Designing a minibinder against a VanZ family protein

Our starting design is an 85-residue minibinder with three helices, lying against a largely hydrophobic, helical face of a VanZ family protein from Fusobacteriaceae. All structures and effects on binding here are computed estimates that no experiment has tested.

Target: MKRETTGKIILIIVFITAFWFSSKPANESAGQSGKVLVKMKLITKEDAALKTKKYLILSRSIRKAAHFSLYFTAGIGAFLATGSLKKSILIVFVMGGIDEFHQYFVPGRGAQFTDVLIDTLGGTAGAAAVKLAIGKKINK

Starting design: MEEEKIKKFQKKFFIEGIKFLINAINELTDKDFNDEDIIEILIDFLNFQLEMAKYYPQTPKVKDLEEELEEFLDILDEIEEELKN

Predicted starting complex, target first:
Amino acid sequence: MKRETTGKIILIIVFITAFWFSSKPANESAGQSGKVLVKMKLITKEDAALKTKKYLILSRSIRKAAHFSLYFTAGIGAFLATGSLKKSILIVFVMGGIDEFHQYFVPGRGAQFTDVLIDTLGGTAGAAAVKLAIGKKINK
Amino acid sequence: MEEEKIKKFQKKFFIEGIKFLINAINELTDKDFNDEDIIEILIDFLNFQLEMAKYYPQTPKVKDLEEELEEFLDILDEIEEELKN
């Protein structure tokens, strides 16, 4: 009961979060990544203003890392909800598919099917991690 | 393309997308759900996509997408019918 409900809540929160990030035009999303990188002192304000190669590479990397982390979290929620790795993979695949289909219509963004595969891998890893954690707890 | 029409589409997409997702999650957590029923979720997913494409302002690009989605739906409907026999 509590695991299933917790998993469903996690999935809904991740969907809302992913949709919010995906709704932003590409230039706005890159600007937000740049601000985070400056705050973390990984690049300078000048790097971001000049759009240096360092800025472009790190900005893309942090956005992909955030996306992977979101879908890893979705995988955790999916396994808590279903108790099945197979069903978890399907849920994460569908979530990634919804997000990617939406991006087809967002100005300045392109839809990439490979991003659905990356999301699915992230979610599969999350589901597997929680499956192992639950198995460990039962076996002590 | 008008920014207002795109924002209206994104709101509709969010509402219909979350409705579809919640329904899929509930079906997959149902104890009576069988692996053979996975194709029903995929059919529902394509129907959701087709409805969103039809709601988006119509261009030749969007109409091509609708035709592709309809072709995929026909294939999945045939597969589902074969699985029931």

The binder's first helix runs across target Phe15, Phe19 and Ile98 toward Lys8 and Lys87. Its second covers target Leu90, Val94 and Phe101, and its third reaches Tyr104. Each candidate modifies the baseline, the best design so far, beginning with this one. Replaced residues always belong to the binder, and the partners they touch to the target.

1. We begin with N26D, Y56H and K61R. Binder Asn26 hydrogen-bonds to target Lys8, loop residue Tyr56 rests on Phe105, and Lys61 on Tyr104. Predicted binding is essentially unchanged, so the baseline stays. Asp26 forms a salt bridge with Lys8, His56 keeps its partner, and Arg61 adds hydrogen bonds to Tyr104. Perhaps these bonds barely repay the cost of displacing water.

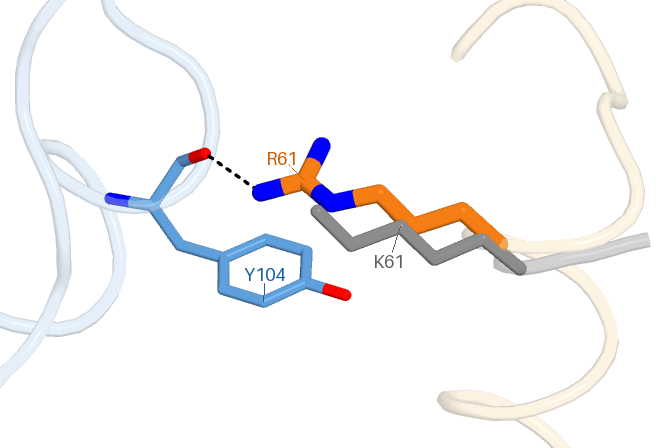
K61R beside target Tyr104, with the old side chain gray, the new one orange and the target blue. Dashes in these pictures mark polar contacts in a single prediction; only those that persist from model to model count as bonds in the text.

2. Next come I25R, L28F and K61E. Ile25 touches target Lys8 and Leu11, Leu28 meets Lys87, Leu90 and Ile91, and Lys61 contacts Tyr104. The modelled interface deteriorates sharply, and no reliable pose emerges. Arginine may be repelled by Lys8, or phenylalanine may crowd its site.

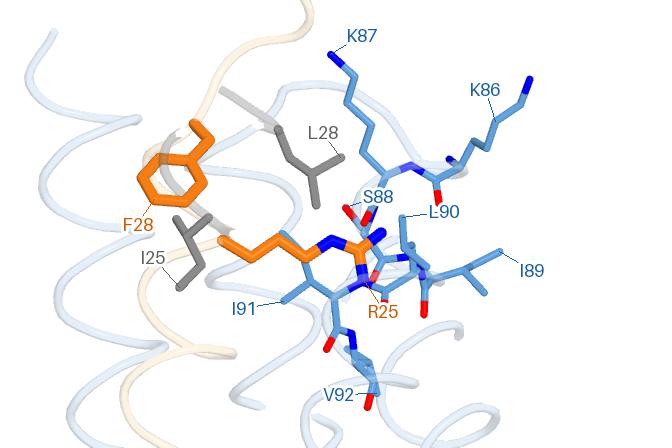
L28F and I25R laid onto the baseline pose, near target Lys87, Leu90 and Ile91.

3. F13I, L21I and F45M alter the hydrophobic centre. Phe13 contacts target Phe19, Ile98, Phe101 and His102; Leu21 contacts Phe15 and Met95; Phe45 covers Val94, Gly97 and Ile98. This candidate is predicted to bind far worse, with no dependable placement. All three remain nonpolar, so shape probably matters too.

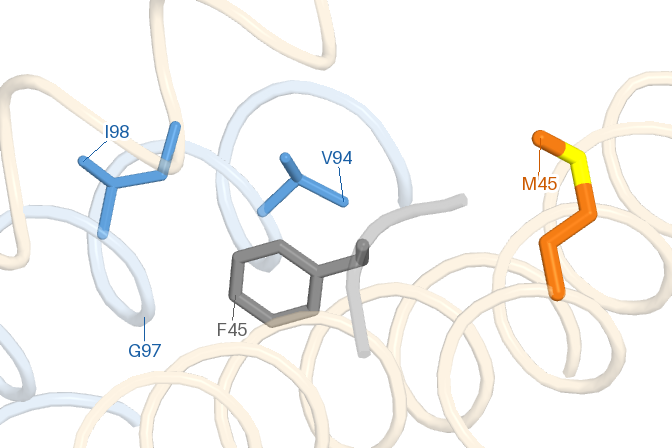
F45M superimposed on the baseline pose, beside target Val94, Gly97 and Ile98.

4. Now take I41V, K61R and L65R. Ile41 grazes target Leu90, Lys61 lies on Tyr104, and Leu65 on Phe101 and Tyr104. Predicted binding holds roughly steady, and we keep the baseline. Val41 settles on Leu90, Arg61 hydrogen-bonds to Tyr104, and Arg65 pairs with Glu100 while preserving its ring contacts. Binder Phe20 and Phe48 lose target Ile98, possibly offsetting those gains.

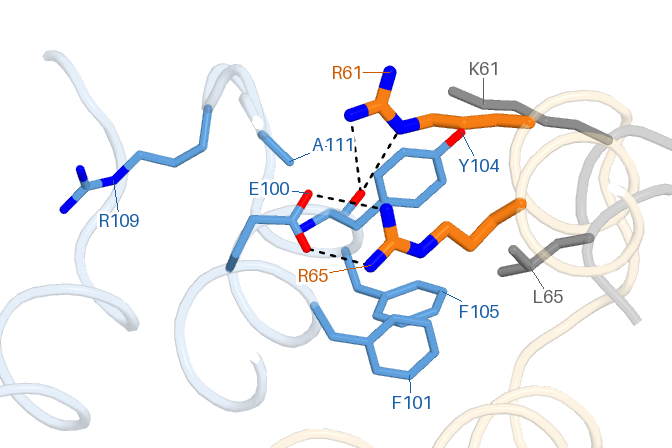
L65R and K61R near target Glu100, Phe101 and Tyr104.

5. F14L, L28V and F45T each shrink a side chain. Phe14 lies against target Phe15, Ile16 and Phe19, Leu28 against Lys87, Leu90 and Ile91, and Phe45 over Val94, Gly97 and Ile98. The set is predicted to diminish binding greatly, leaving the pose uncertain. Removing two rings may sacrifice too much buried surface.

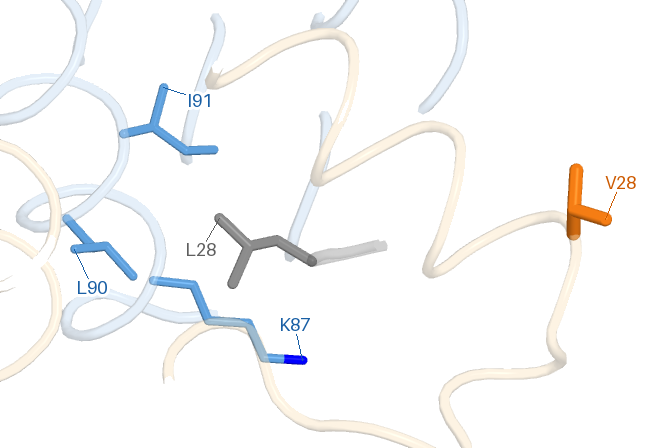
L28V overlaid on the baseline pose, with target Lys87, Leu90 and Ile91.

6. Consider T29D, Q49M and L65H. Thr29 sits among target Glu4, Lys8, Ala81 and Thr82; Gln49 and Leu65 touch Phe101, and Leu65 also Tyr104. We get a much poorer predicted binder. Asp29 trades its packing for a salt bridge to Lys8, whose bond to binder Asn26 disappears. Met49 retains Phe101, but His65 loses it. The new charge pair apparently cannot compensate.

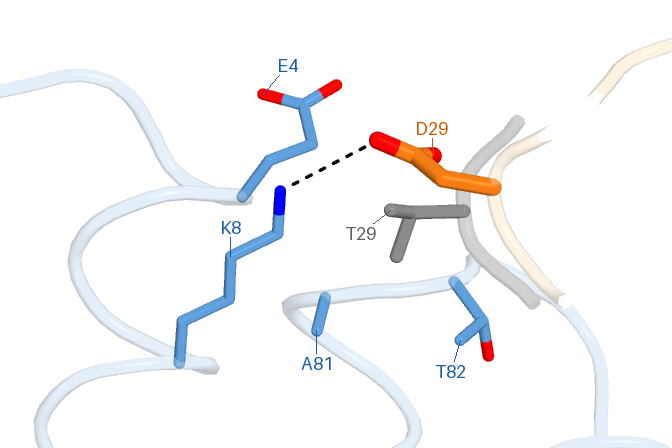
T29D among target Glu4, Lys8, Ala81 and Thr82.

7. I22F, I25Q and T29I all fall on the first helix. Ile22 touches target Ile12, Ile25 touches Lys8 and Leu11, and Thr29 occupies the site by Ala81 and Thr82. Predicted binding is greatly reduced. Phe22 finds no lasting partner and Gln25 keeps only Lys8, although Ile29 preserves threonine's contacts. Lost packing on Ile12 and Leu11 is a plausible cause.

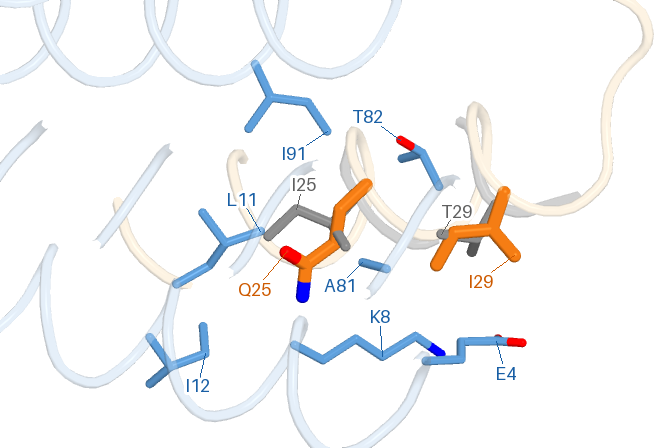
T29I and I25Q near target Lys8, Leu11, Ala81 and Thr82.

8. With I38M, F45L and L69A we turn to the other helices. Ile38 contacts target Leu90, Phe45 spans Val94, Gly97 and Ile98, and Leu69 brushes Phe101. The candidate is predicted to bind about as well, and the baseline stands. Met38 adds Lys86, Ala69 has no steady partner, and Leu45 keeps Val94 and Ile98. Leucine seems to supply enough nonpolar bulk there, perhaps helped by binder Leu42 now reaching target Leu90 and Phe93.

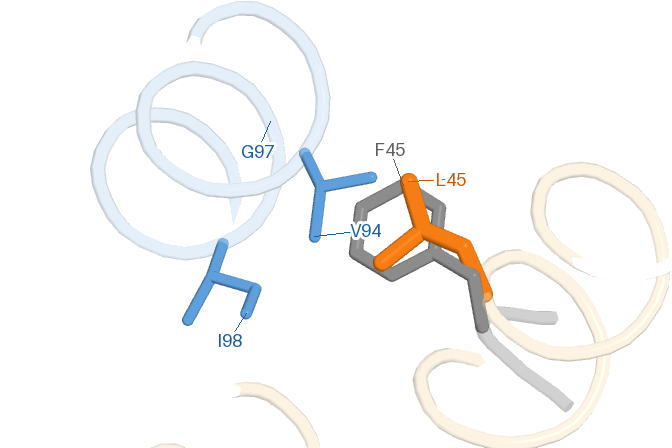
F45L against target Val94, Gly97 and Ile98.

9. The next replacements are F14K, F20W and Q49E. Phe14 meets target Phe15, Ile16 and Phe19, Phe20 meets Val94 and Ile98, and Gln49 meets Phe101. Predicted binding falls steeply, and the binder has no convincing position. Charges facing nonpolar surfaces are likely costly, and tryptophan may not fit.

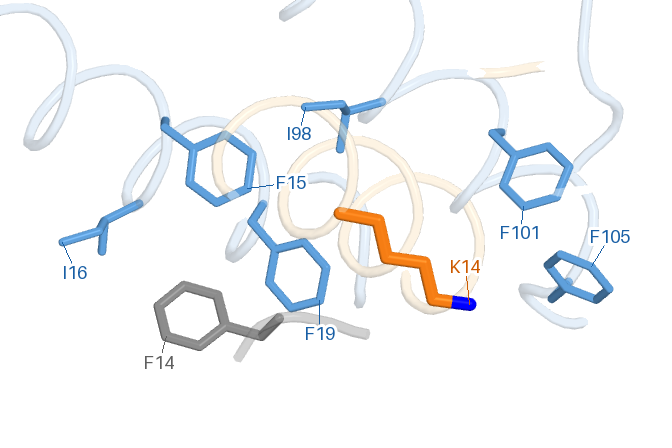
F14K placed on the baseline pose, near target Phe15, Ile16 and Phe19.

10. Here we combine F13W, L21K and D35G. Phe13 nestles between target Phe19 and Phe101, Leu21 touches Phe15 and Met95, and Asp35 forms a salt bridge with Lys86. The modelled interface deteriorates severely, without a trustworthy pose. Crowding, a buried charge or the missing salt bridge could each be responsible.

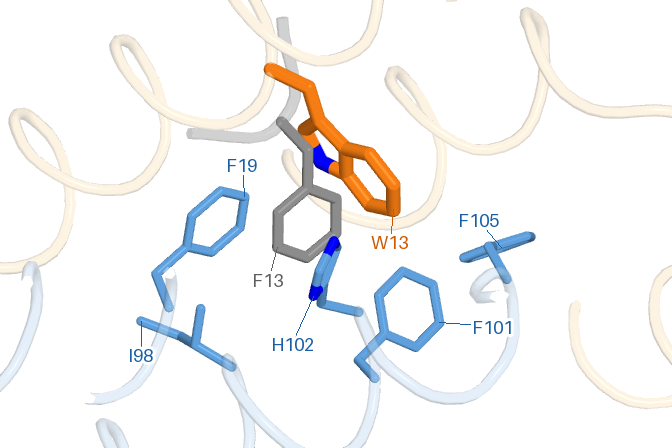
F13W laid onto the baseline pose, among target Phe19, Ile98, Phe101 and His102.

11. Then come F20D, T29I and Q49M. Phe20 rests on target Val94 and Ile98, Thr29 on Glu4, Lys8, Ala81 and Thr82, and Gln49 on Phe101. This is a poorer predicted binder. Asp20 scarcely reaches its partners, Ile29 keeps only Glu4 and Ala81, and Met49 stays on Phe101. A short, charged side chain is probably a poor cover for valine and isoleucine.

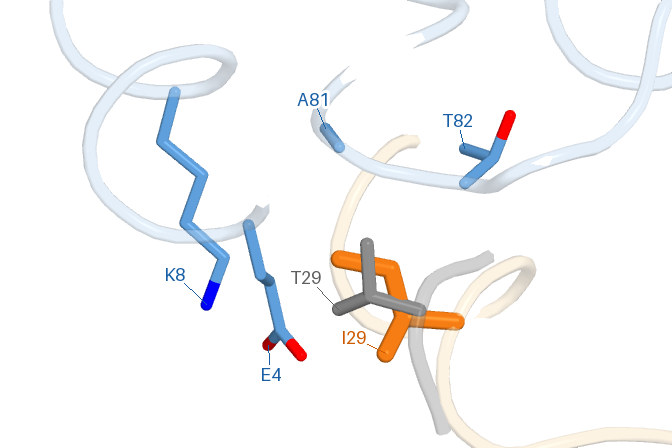
T29I beside target Glu4, Lys8, Ala81 and Thr82.

12. F13K, Q49P and L69G surround target Phe101, which Phe13 and Gln49 contact and Leu69 only skims. The candidate is predicted to bind much worse, and its placement is unresolved. Lysine brings charge into an aromatic cluster, while proline and glycine may destabilize the binder's helices.

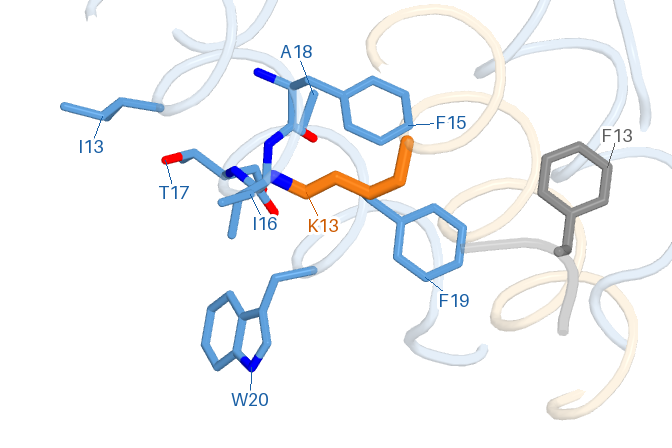
F13K superimposed on the baseline pose, near target Phe15, Ile16 and Phe19.

13. Now we join L28V, Q49M and K61R. Leu28 touches target Lys87, Leu90 and Ile91, with a backbone hydrogen bond to Lys87; Gln49 lies on Phe101 and Lys61 on Tyr104. Together they are predicted to boost binding, and all three enter the baseline. Val28 keeps its packing on Lys87 and Ile91, while binder Phe33 picks up target Leu90. Met49 offers Phe101 a nonpolar surface, and Arg61 hydrogen-bonds to Tyr104. Each has appeared before without a gain, so the accompanying replacements seem to matter.

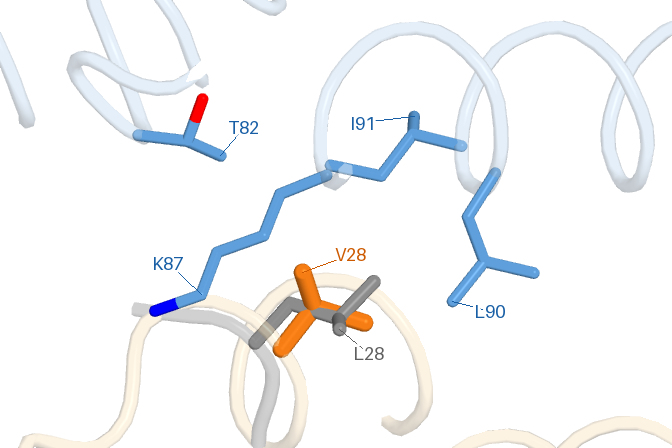
L28V near target Thr82, Lys87, Leu90 and Ile91.

14. On this baseline we try L21G, R61L and L69F. Leu21 contacts target Phe15, Met95 and Ile98, Arg61 bonds to Tyr104, and Leu69 now touches Phe101. Predicted binding is drastically reduced, with no credible pose. Glycine likely leaves a central cavity, and leucine's side chain cannot reproduce arginine's hydrogen bonds.

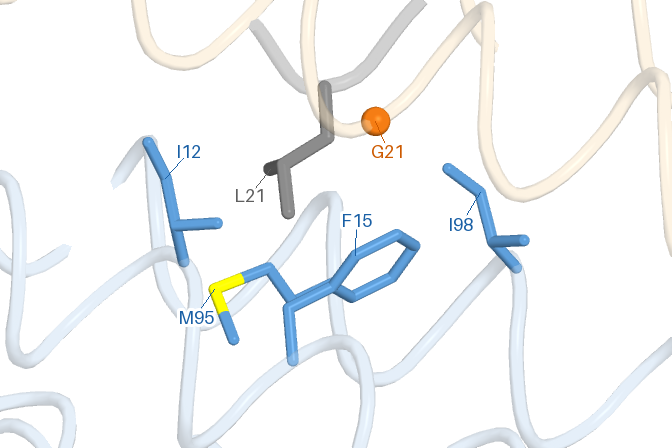
L21G beside target Ile12, Phe15, Met95 and Ile98.

15. Q10H, F13L and I25V return us to the first helix. Gln10 only grazes target Phe19, Ser23, His102 and Val106. Phe13 contacts Phe19, Ile98, Phe101 and His102, and Ile25 contacts Lys8 and Leu11. The modelled interface improves, and this candidate becomes the baseline. His10 hydrogen-bonds to His102 and leans on Phe105, Leu13 keeps all its predecessor's partners except Ile98, and Val25 exchanges Leu11 for Ile91. Histidine may fill an underused site as the smaller side chains let the helix settle, though none is tested alone.

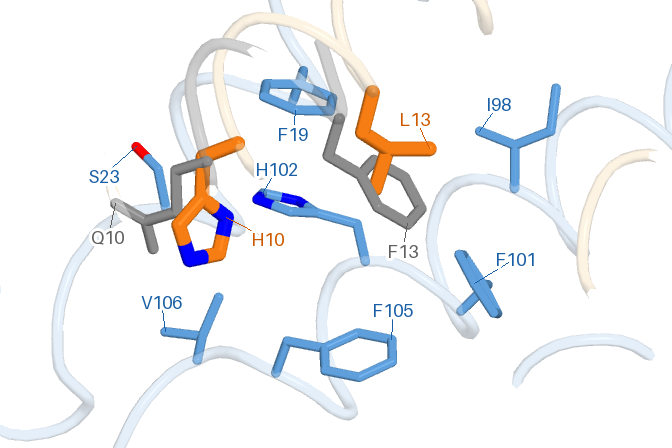
F13L and Q10H among target Phe19, Phe101, His102 and Phe105.

16. Next are I22L, F45T and L65G. Ile22 touches target Lys8 and Ile12, Phe45 covers Val94, Gly97 and Ile98, and Leu65 meets Phe101, Tyr104 and Phe105. These replacements are predicted to diminish binding. Leu22 keeps both partners, but Thr45 and Gly65 hardly reach the target, suggesting that both positions need more bulk.

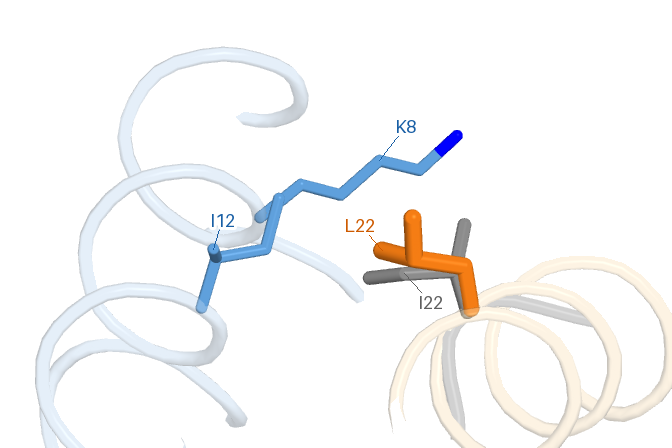
I22L against target Lys8 and Ile12.

17. Take F14Y, I18A and V28D. Phe14 and Ile18 share target Phe15, with Phe14 also touching Ile16 and Phe19, while Val28 sits on Lys87 and Ile91. The result is a far poorer predicted binder with no settled pose. A hydroxyl and a carboxylate may be unwelcome at these nonpolar contacts, and alanine offers little to pack against.

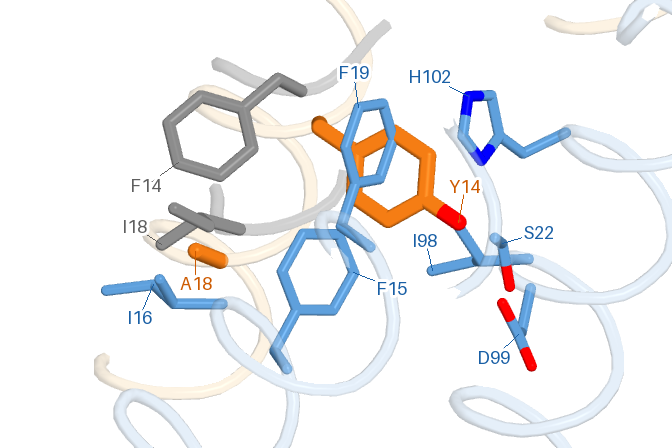
F14Y and I18A overlaid on the baseline pose, near target Phe15, Ile16 and Phe19.

18. We now test N26D, Y56H and D64A. Asn26 hydrogen-bonds to target Lys8, Tyr56 rests on Phe105, and Asp64 has no regular partner. Predicted binding barely moves, and the baseline remains. His56 keeps Phe105, and Ala64 stays clear. Asp26 pairs with Lys8 but also approaches Glu4, so attraction and repulsion may cancel.

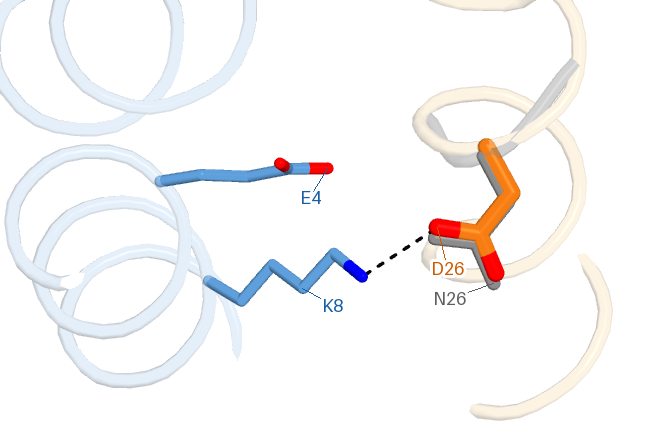
N26D beside target Glu4 and Lys8.

19. V25I and M49Q restore starting residues, alongside D35A. Val25 touches target Lys8 and Ile91, Met49 touches Phe101, and Asp35 pairs with Lys86. The modelled interface deteriorates greatly, and the pose becomes unreliable. Since the restored residues were tolerated originally, suspicion falls on the lost salt bridge, although the reversions could contribute.

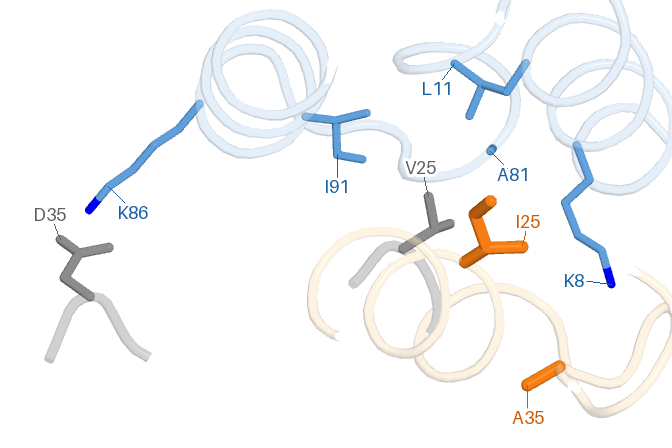
V25I and D35A with target Lys8, Leu11, Lys86 and Ile91.

The best design overall is candidate 15, carrying Q10H, F13L, I25V, L28V, Q49M and K61R. It is predicted to bind better than the start, with a confidently modelled interface.

Final design: MEEEKIKKFHKKLFIEGIKFLINAVNEVTDKDFNDEDIIEILIDFLNFMLEMAKYYPQTPRVKDLEEELEEFLDILDEIEEELKN

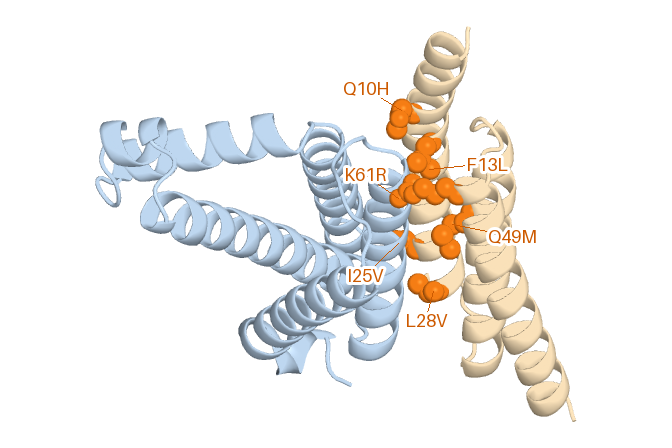
The final complex, with the target pale blue, the binder pale orange and side chains that differ from the start as orange spheres.

So what does this target want? Because replacements always come in groups, each preference is an inference. The predictions favor a well-fitted hydrophobic centre: binder Phe14 and Leu21 on target Phe15, leucine or phenylalanine at binder position 13 between target Phe19 and Phe101, and Phe20 with phenylalanine or leucine at 45 over target Val94. Near target Lys8, Lys87 and Ile91, they favor compact binder residues: Val25, Val28 and Thr29. Target Phe101 suits binder Met49 and a sizeable side chain at 65.

Around that centre, the best model pairs binder His10 with target His102, Arg61 with Tyr104, and Asp35 with Lys86. Extra salt bridges bring no evident predicted gain. The predictions argue against charges on the hydrophobic face, larger rings at binder positions 13, 14 and 20, removing Asp35, and cutting the main packing residues down to very small side chains.